Designing a nanobody against an insect ubiquitin-like domain

A lone aromatic residue, a phenylalanine, stands out on the glutamate-rich helical face at the center of this site. The target is a ubiquitin-like domain-containing protein from Neoptera, and the binder is a nanobody. All structures and binding changes described here come from computation, with no laboratory measurement.

Target sequence: MKVTVTTLSDEIFVLDVSEDLELENFKAFCEIESGLSARDILIVHEGKPLLDGGLSLKSHGVKDGDVVILQHIQSQQPDLSEFD

Starting nanobody: QVQLQESGGGLVQAGGSLRLSCTTSGLTSLILLVSWFRQAPGEEREFVGAIRSFSGRTDYADSVKGRFTISRDNAKNTFYLQMNSLKTEDTAVYYCAALSVDYGYRTGEYGYWGQGTQVTVSS

Modelled complex:
Amino acid sequence: MKVTVTTLSDEIFVLDVSEDLELENFKAFCEIESGLSARDILIVHEGKPLLDGGLSLKSHGVKDGDVVILQHIQSQQPDLSEFD
Amino acid sequence: QVQLQESGGGLVQAGGSLRLSCTTSGLTSLILLVSWFRQAPGEEREFVGAIRSFSGRTDYADSVKGRFTISRDNAKNTFYLQMNSLKTEDTAVYYCAALSVDYGYRTGEYGYWGQGTQVTVSS
């Protein structure tokens, strides 16, 4: 499945990945290609943010040849270091 | 799993050129980037350069910038290291390695390595 990734600065790259690739792993590809941390990016498809990292791109409705937008977000990180 | 195999090593005179190949197989769609490393006898393994699997953007060690070029041929699942203006200090075993989603990404380590190919630069 080929997915075109664009940014607001017109950076474009094409990823050829399994349609079963989980969103969290797709964001790893985006991190390597863009230099933005996966935790700081949001993937938008047809105007909707993709939020479930455990679901595949296909399960989010992404199809071969589709375009997604990579947005850099300012994250308020969940405090996962406070485990007790 | 990903397999990598280097080829194209050999003996070349200083000032000459050589092209190495890294052929990938298996779950190649999981490869984030491919890097070249080298190791001379009695020395630590040294980063040479890297290419991102899809954009083709490259990075190089300072010692090889302007002389070495990494490229790819997606139809052949092959990455190349073009080495120009070779020097005797470029003599080493050259390895290709893959950073992939399934092994090494979380730890920042290259999980898959080729067996290496010898490059010898004579004066």

Residues are numbered sequentially along each chain, without an antibody numbering scheme. Each round mutates the parent sequence, meaning the best nanobody so far.

Round 1 tests L30G/L32P/E109R, in CDR1 and CDR3. The starting nanobody has no reliable pose, so these residues have no known partners. Against the target, the variant is predicted to perform worse than the parent sequence. It remains unplaced, leaving no contacts to explain why.

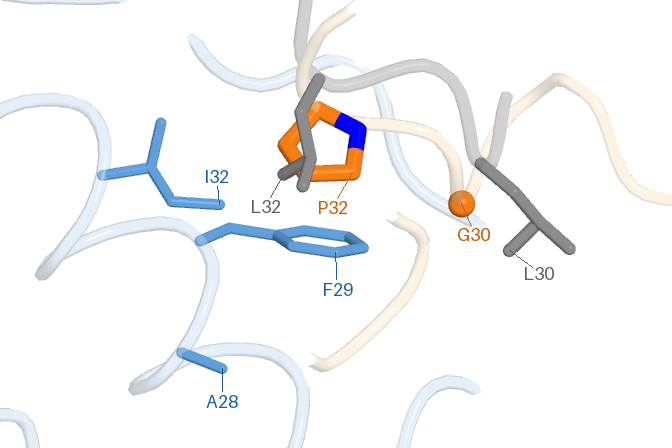
L30G and L32P near target A28, F29 and I32, with old side chains gray, new ones orange and target residues blue. The close-ups each come from a single predicted structure, whose polar contacts are dashed; the description keeps to bonds found in a majority of the models.

Round 2 enlarges the nanobody's L32 to an aromatic ring with L32F. Introduced into the parent sequence, it produces a predicted loss in binding. Again no dependable pose emerges.

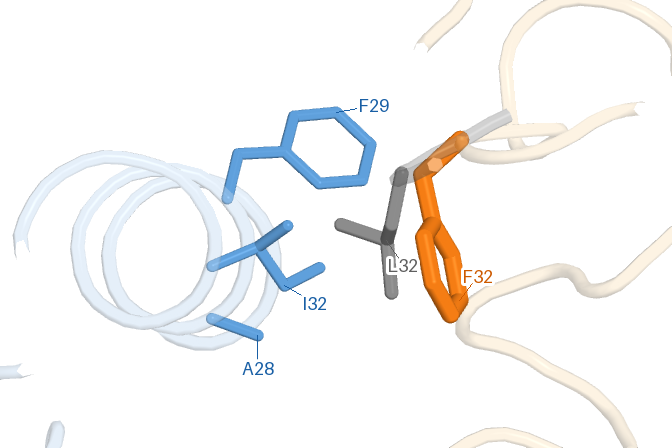
L32F near target A28, F29 and I32.

Round 3 combines S29W/L30I/S53Y, adding aromatic bulk to the still unplaced CDR1 and CDR2. The computed change in binding is a decrease. The complex stays undefined, and the starting sequence is retained.

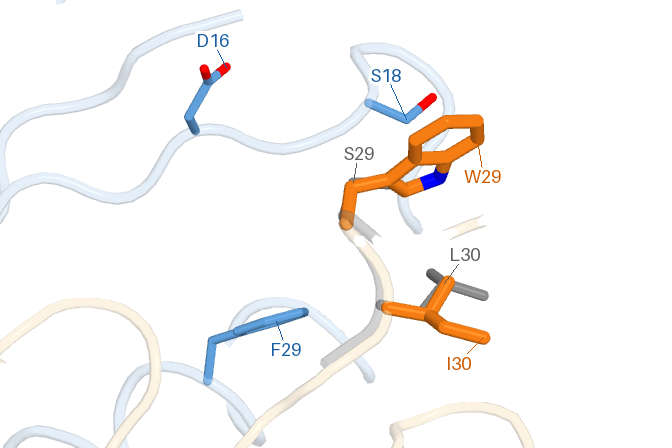
S29W and L30I near target D16, S18 and F29.

Round 4 makes two conservative mutations in the same loops, L32M/S53T. The pair improves predicted affinity and becomes the parent sequence. A defined pose appears, with the nanobody's M32 against target A28, F29 and I32, and its T53 grazing target E33. Methionine plausibly suits this nonpolar patch, but either mutation could be responsible.

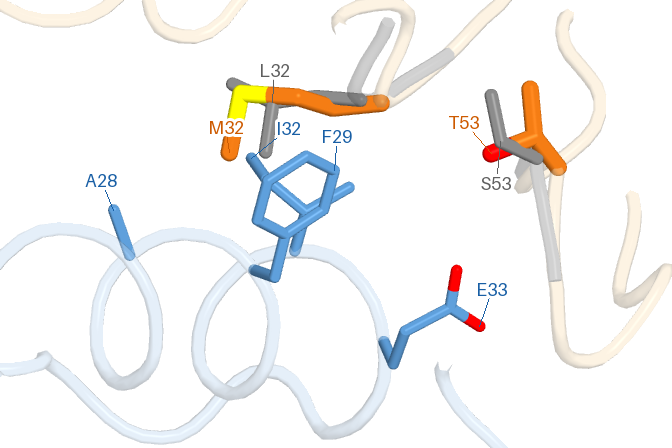
L32M and S53T with target A28, F29, I32 and E33.

Round 5 tests F54L in CDR2. The phenylalanine lies against target L15, D16, F29 and E33, and its backbone hydrogen-bonds to E33. Modelled engagement is comparable to that of the parent sequence, which is kept. Leucine touches only target L15 and F29, and the nanobody's L33 and Y105 lose their packing on target I32. The ring appears dispensable.

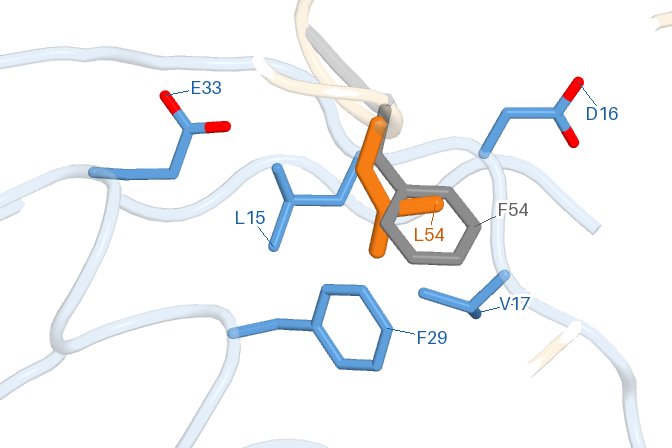
F54L with target L15, D16, F29 and E33, the old binder overlaid on the new pose.

Round 6 introduces M32V/S55R/V101Q. The methionine covers the nonpolar patch, the serine hydrogen-bonds to target E33 through side chain and backbone, and the valine rests on target N25 and F29. With these mutations in place, predicted binding is worse. The pose becomes uncertain, and with three contacts disturbed together the cause cannot be assigned.

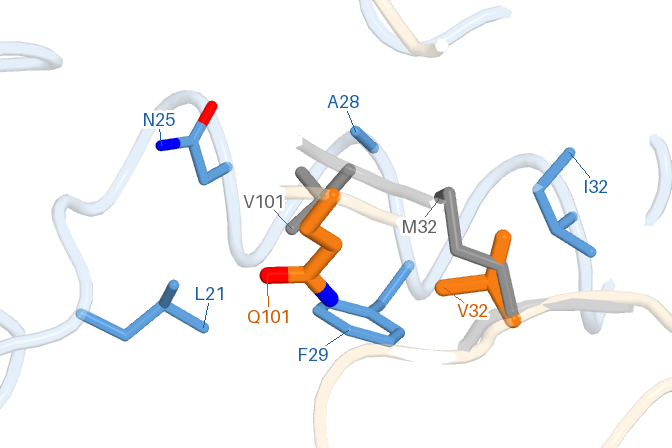
M32V and V101Q near target N25, A28, F29 and I32, overlaid on the earlier pose.

Round 7 tests Y103S/R106Y in CDR3. The tyrosine has no stable partner, while the arginine hydrogen-bonds to target N25. The variant is predicted to outperform the parent sequence and replaces it. The new serine is likewise unengaged, and the new tyrosine keeps the bond to N25, so contacts do not explain the gain.

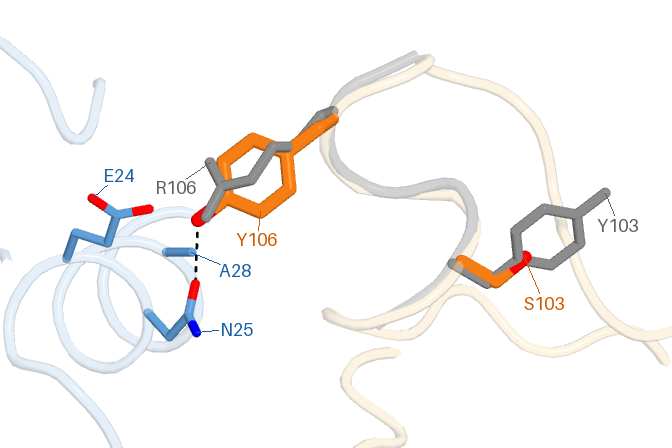
Y103S and R106Y near target E24, N25 and A28.

Round 8 brings M32I/F54K/Y105K. The methionine and phenylalanine both touch target F29, while the tyrosine lies along target A28, E31 and I32 and hydrogen-bonds to E31. The mutations produce a large predicted loss in binding, and no reliable pose survives. Lysines might seem suited to an acidic target, but here they replace rings covering partly nonpolar surface, which may be costly.

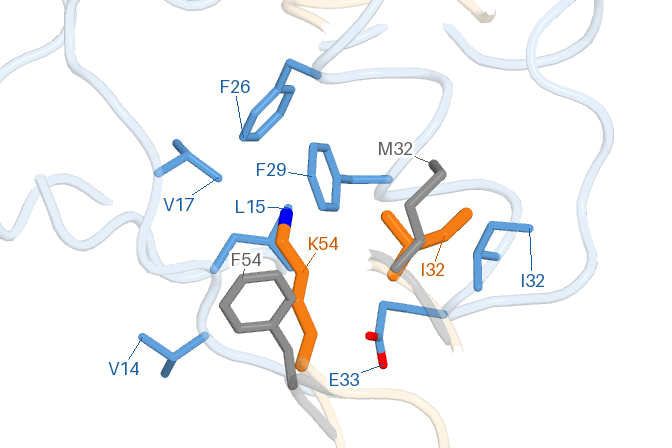
M32I and F54K near target L15, F29, I32 and E33, overlaid on the earlier pose.

Round 9 tests R57N/L99H. The CDR2 arginine hydrogen-bonds to the backbone of target E33, and the CDR3 leucine brushes target I32. Computed binding decreases sharply, and the placement is lost. Asparagine lacks arginine's reach and charge, a possible cause, although the histidine may contribute.

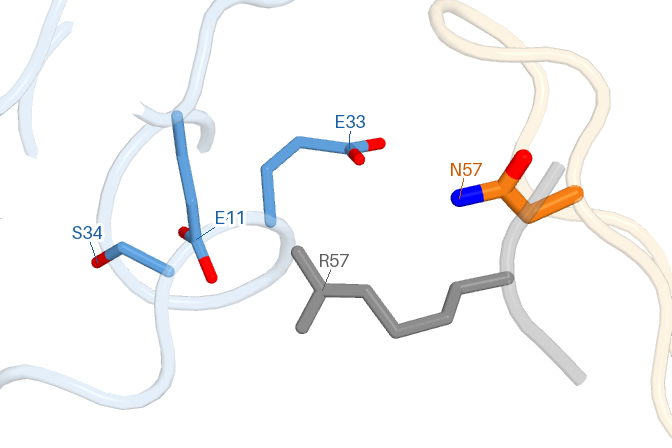
R57N near target E11, E33 and S34.

Round 10 makes M32Q/Y106H, altering the residue on the nonpolar patch and the one bonded to target N25. This greatly weakens predicted affinity and leaves no credible pose. Glutamine is close to methionine in size, but its amide is probably costly to bury against hydrocarbon. The histidine's share is unknown.

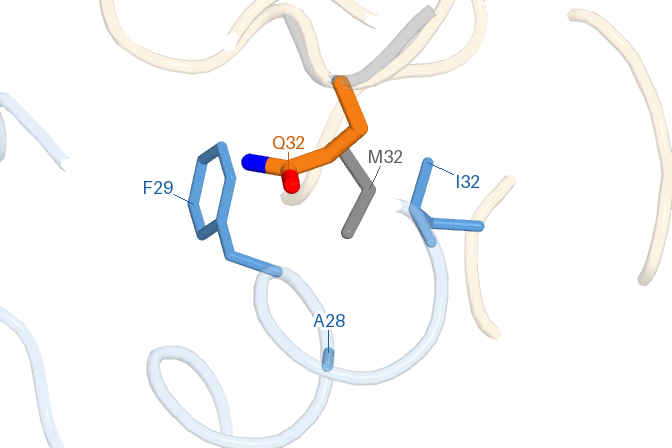
M32Q near target A28, F29 and I32, overlaid on the earlier pose.

Round 11 shortens two side chains with L33A/S55G. The nanobody's L33 packs against target I32, and its S55 hydrogen-bonds to target E33. Modelled engagement is much reduced, with no settled pose. Losing nonpolar bulk, losing the hydroxyl, or both could account for it.

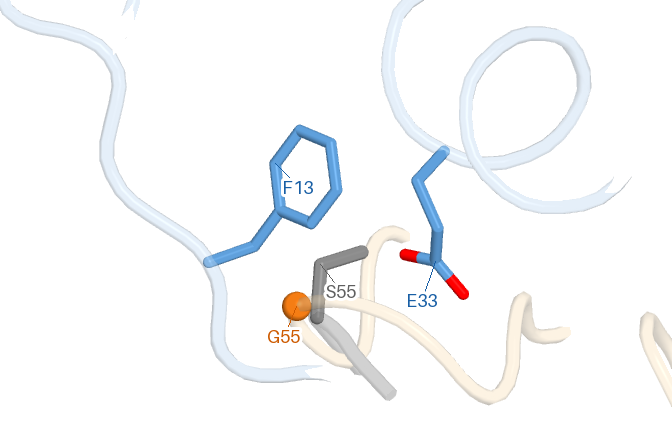
S55G near target F13 and E33, overlaid on the earlier pose.

Round 12 removes a side chain with F54G, where the ring still spans target L15, D16, F29 and E33. With glycine in place, the target is predicted to be engaged better, and the mutation is carried forward. G54 forms a backbone-to-backbone hydrogen bond with target D16, in a strand. Removing the bulk probably lets the two main chains approach, which the leucine of round 5 does not achieve.

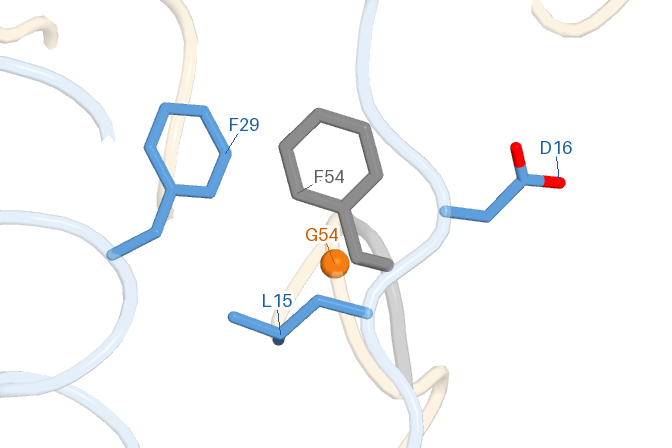
F54G with target L15, D16 and F29, the old binder overlaid on the new pose.

Round 13 tests S29Y/L99Q/Y105V. The serine skims target S18, L21 and F29, the leucine skims target I32, and the tyrosine contacts target A28 and E31, hydrogen-bonding to the latter. The variant performs better in the model and becomes the parent sequence. The nanobody's Y29 now packs against target S18 and L21, Q99 remains marginal and V105 disengages. Its V101 gains target A28, Y106 gains target E31, and the G104 backbone bonds to target N25. Both the added ring and the resettled CDR3 may help.

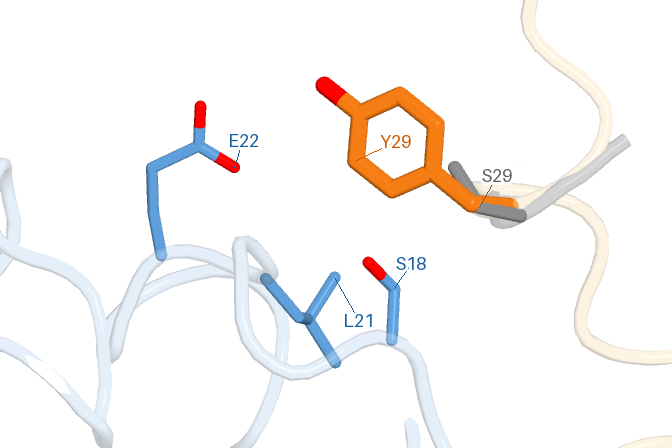
S29Y with target S18, L21 and E22.

Round 14 introduces S55M/D102W. The serine hydrogen-bonds to target E33, and the aspartate only grazes target N25. The pair produces a steep loss in predicted binding. Methionine packs against target F13 and E33 but cannot donate the hydrogen bond, and tryptophan adds no substantial contact. Packing seems a poor substitute for a polar partner to the glutamate, though neither mutation is tested alone.

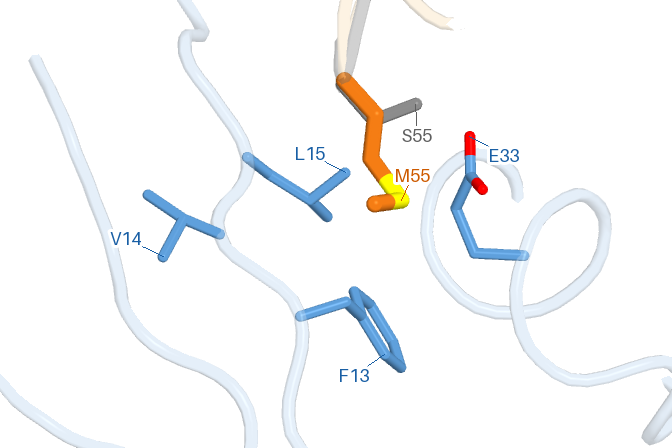
S55M with target F13, V14, L15 and E33.

Round 15 restores three starting residues with M32L/G54F/Y106R. The methionine sits on the nonpolar patch, the glycine pairs with target D16, and the tyrosine now rests on target E31 and I32. The computed change is a large decrease, with no trustworthy pose. Undoing the glycine's backbone pairing is one likely contributor, given round 12.

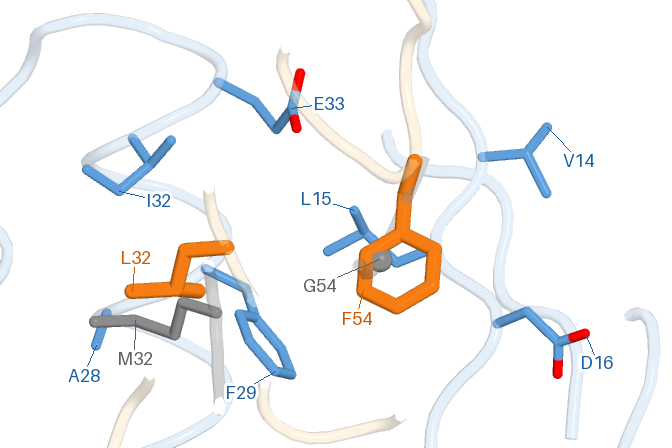
M32L and G54F near target L15, D16, F29 and I32.

Round 16 tests M32L/R52N. Beside the methionine's patch, the CDR2 arginine leans on target I32 and forms a salt bridge with target E33. The pair severely weakens predicted affinity, and the pose is lost. Asparagine cannot preserve the salt bridge, the more drastic of the two chemical changes.

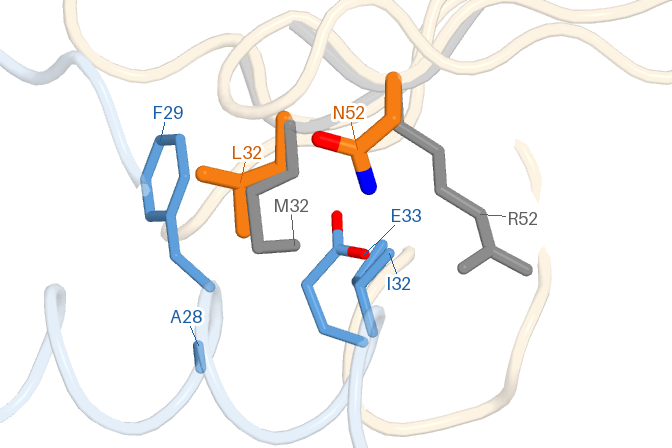
M32L and R52N near target A28, F29, I32 and E33, overlaid on the earlier pose.

Round 17 rearranges charges with S55D/D102S/S103R. The nanobody's S55 bonds to target E33, while D102 grazes target N25 and the S103 backbone bonds to it. Modelled engagement falls far below that of the parent sequence, and no firm pose remains. An aspartate facing E33 would be expected to repel it, although the CDR3 mutations may also matter.

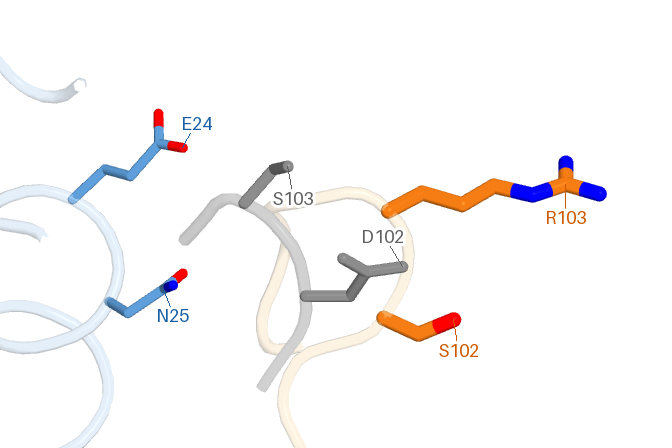
D102S and S103R near target E24 and N25, overlaid on the earlier pose.

Round 18 trims CDR1 with Y29G/I31V. The tyrosine covers target S18 and L21, and the isoleucine lightly touches target F29. With these in place, the target is predicted to be engaged less well. Neither new residue holds a contact, and the pose shifts. The backbones of the nanobody's G54 and S55 gain bonds to target E33, but R52 trades its salt bridge for packing, and L30 and M32 lose target N25 and A28, respectively. This edge of CDR1 may steady the whole interface.

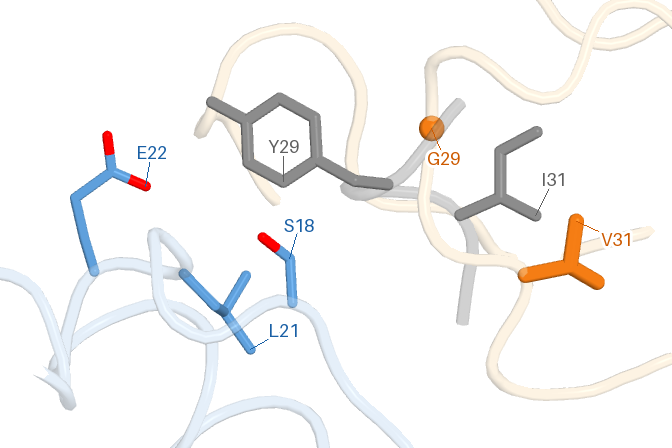
Y29G and I31V near target S18, L21 and E22.

Round 19 tests M32L/V101L. The methionine contacts target A28, F29 and I32, and the valine contacts target N25 and A28. The variant is predicted to perform better than the parent sequence and is adopted. Both leucines keep the same partners, while the nanobody's G104 loses its bond to N25. A snugger fit is possible, but the contacts do not show it. Since leucine is tolerated at position 32 here, the losses in rounds 15 and 16 more likely stem from the accompanying mutations.

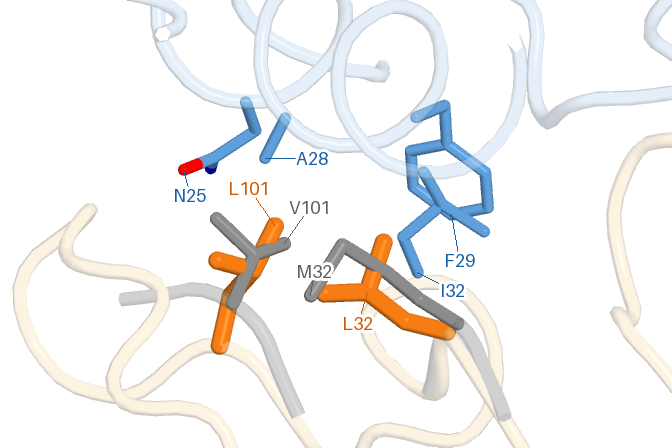
M32L and V101L with target N25, A28, F29 and I32.

The round 19 variant is the best overall, with a confidently modelled interface and far better predicted binding than the start. It carries S29Y/S53T/F54G/L99Q/V101L/Y103S/Y105V/R106Y.

Final nanobody: QVQLQESGGGLVQAGGSLRLSCTTSGLTYLILLVSWFRQAPGEEREFVGAIRTGSGRTDYADSVKGRFTISRDNAKNTFYLQMNSLKTEDTAVYYCAAQSLDSGVYTGEYGYWGQGTQVTVSS

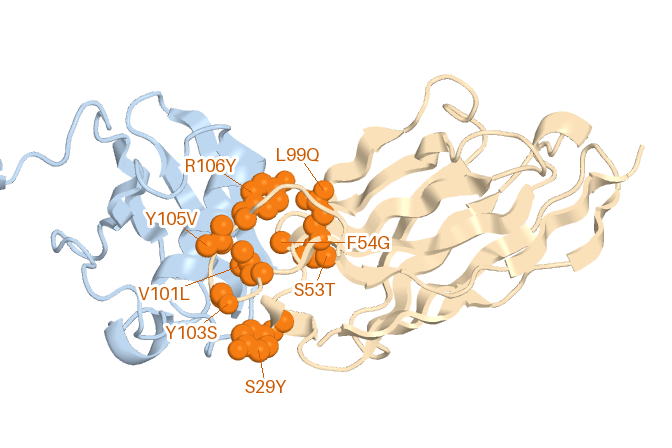
The final complex, with the target pale blue, the binder pale orange and side chains that differ from the start as orange spheres.

The predictions favor a binder that covers the nonpolar face of the helix and supplies polar partners beside it. Target A28, F29 and I32 take leucine or methionine at nanobody position 32. The nanobody's L30 and L101 add packing at target N25, with L101 also reaching A28, while its Y29 covers target S18 and L21 and its Y106 covers target E31 and I32. Target E33 is met by salt bridges from R52 and R57 and a hydrogen bond from S55. Glycine at nanobody position 54 permits backbone pairing with target D16, the clearest gain from a single mutation.

The predictions argue against bulk at nanobody position 54 and, more tentatively because the mutations mostly come in groups, against polar or beta-branched residues at 32, stripping the ring from 29, shortening either CDR2 arginine, or replacing the hydroxyl at 55. Positive charge appears useful where it reaches target E33 from positions 52 and 57, but no variant that adds it elsewhere improves predicted binding.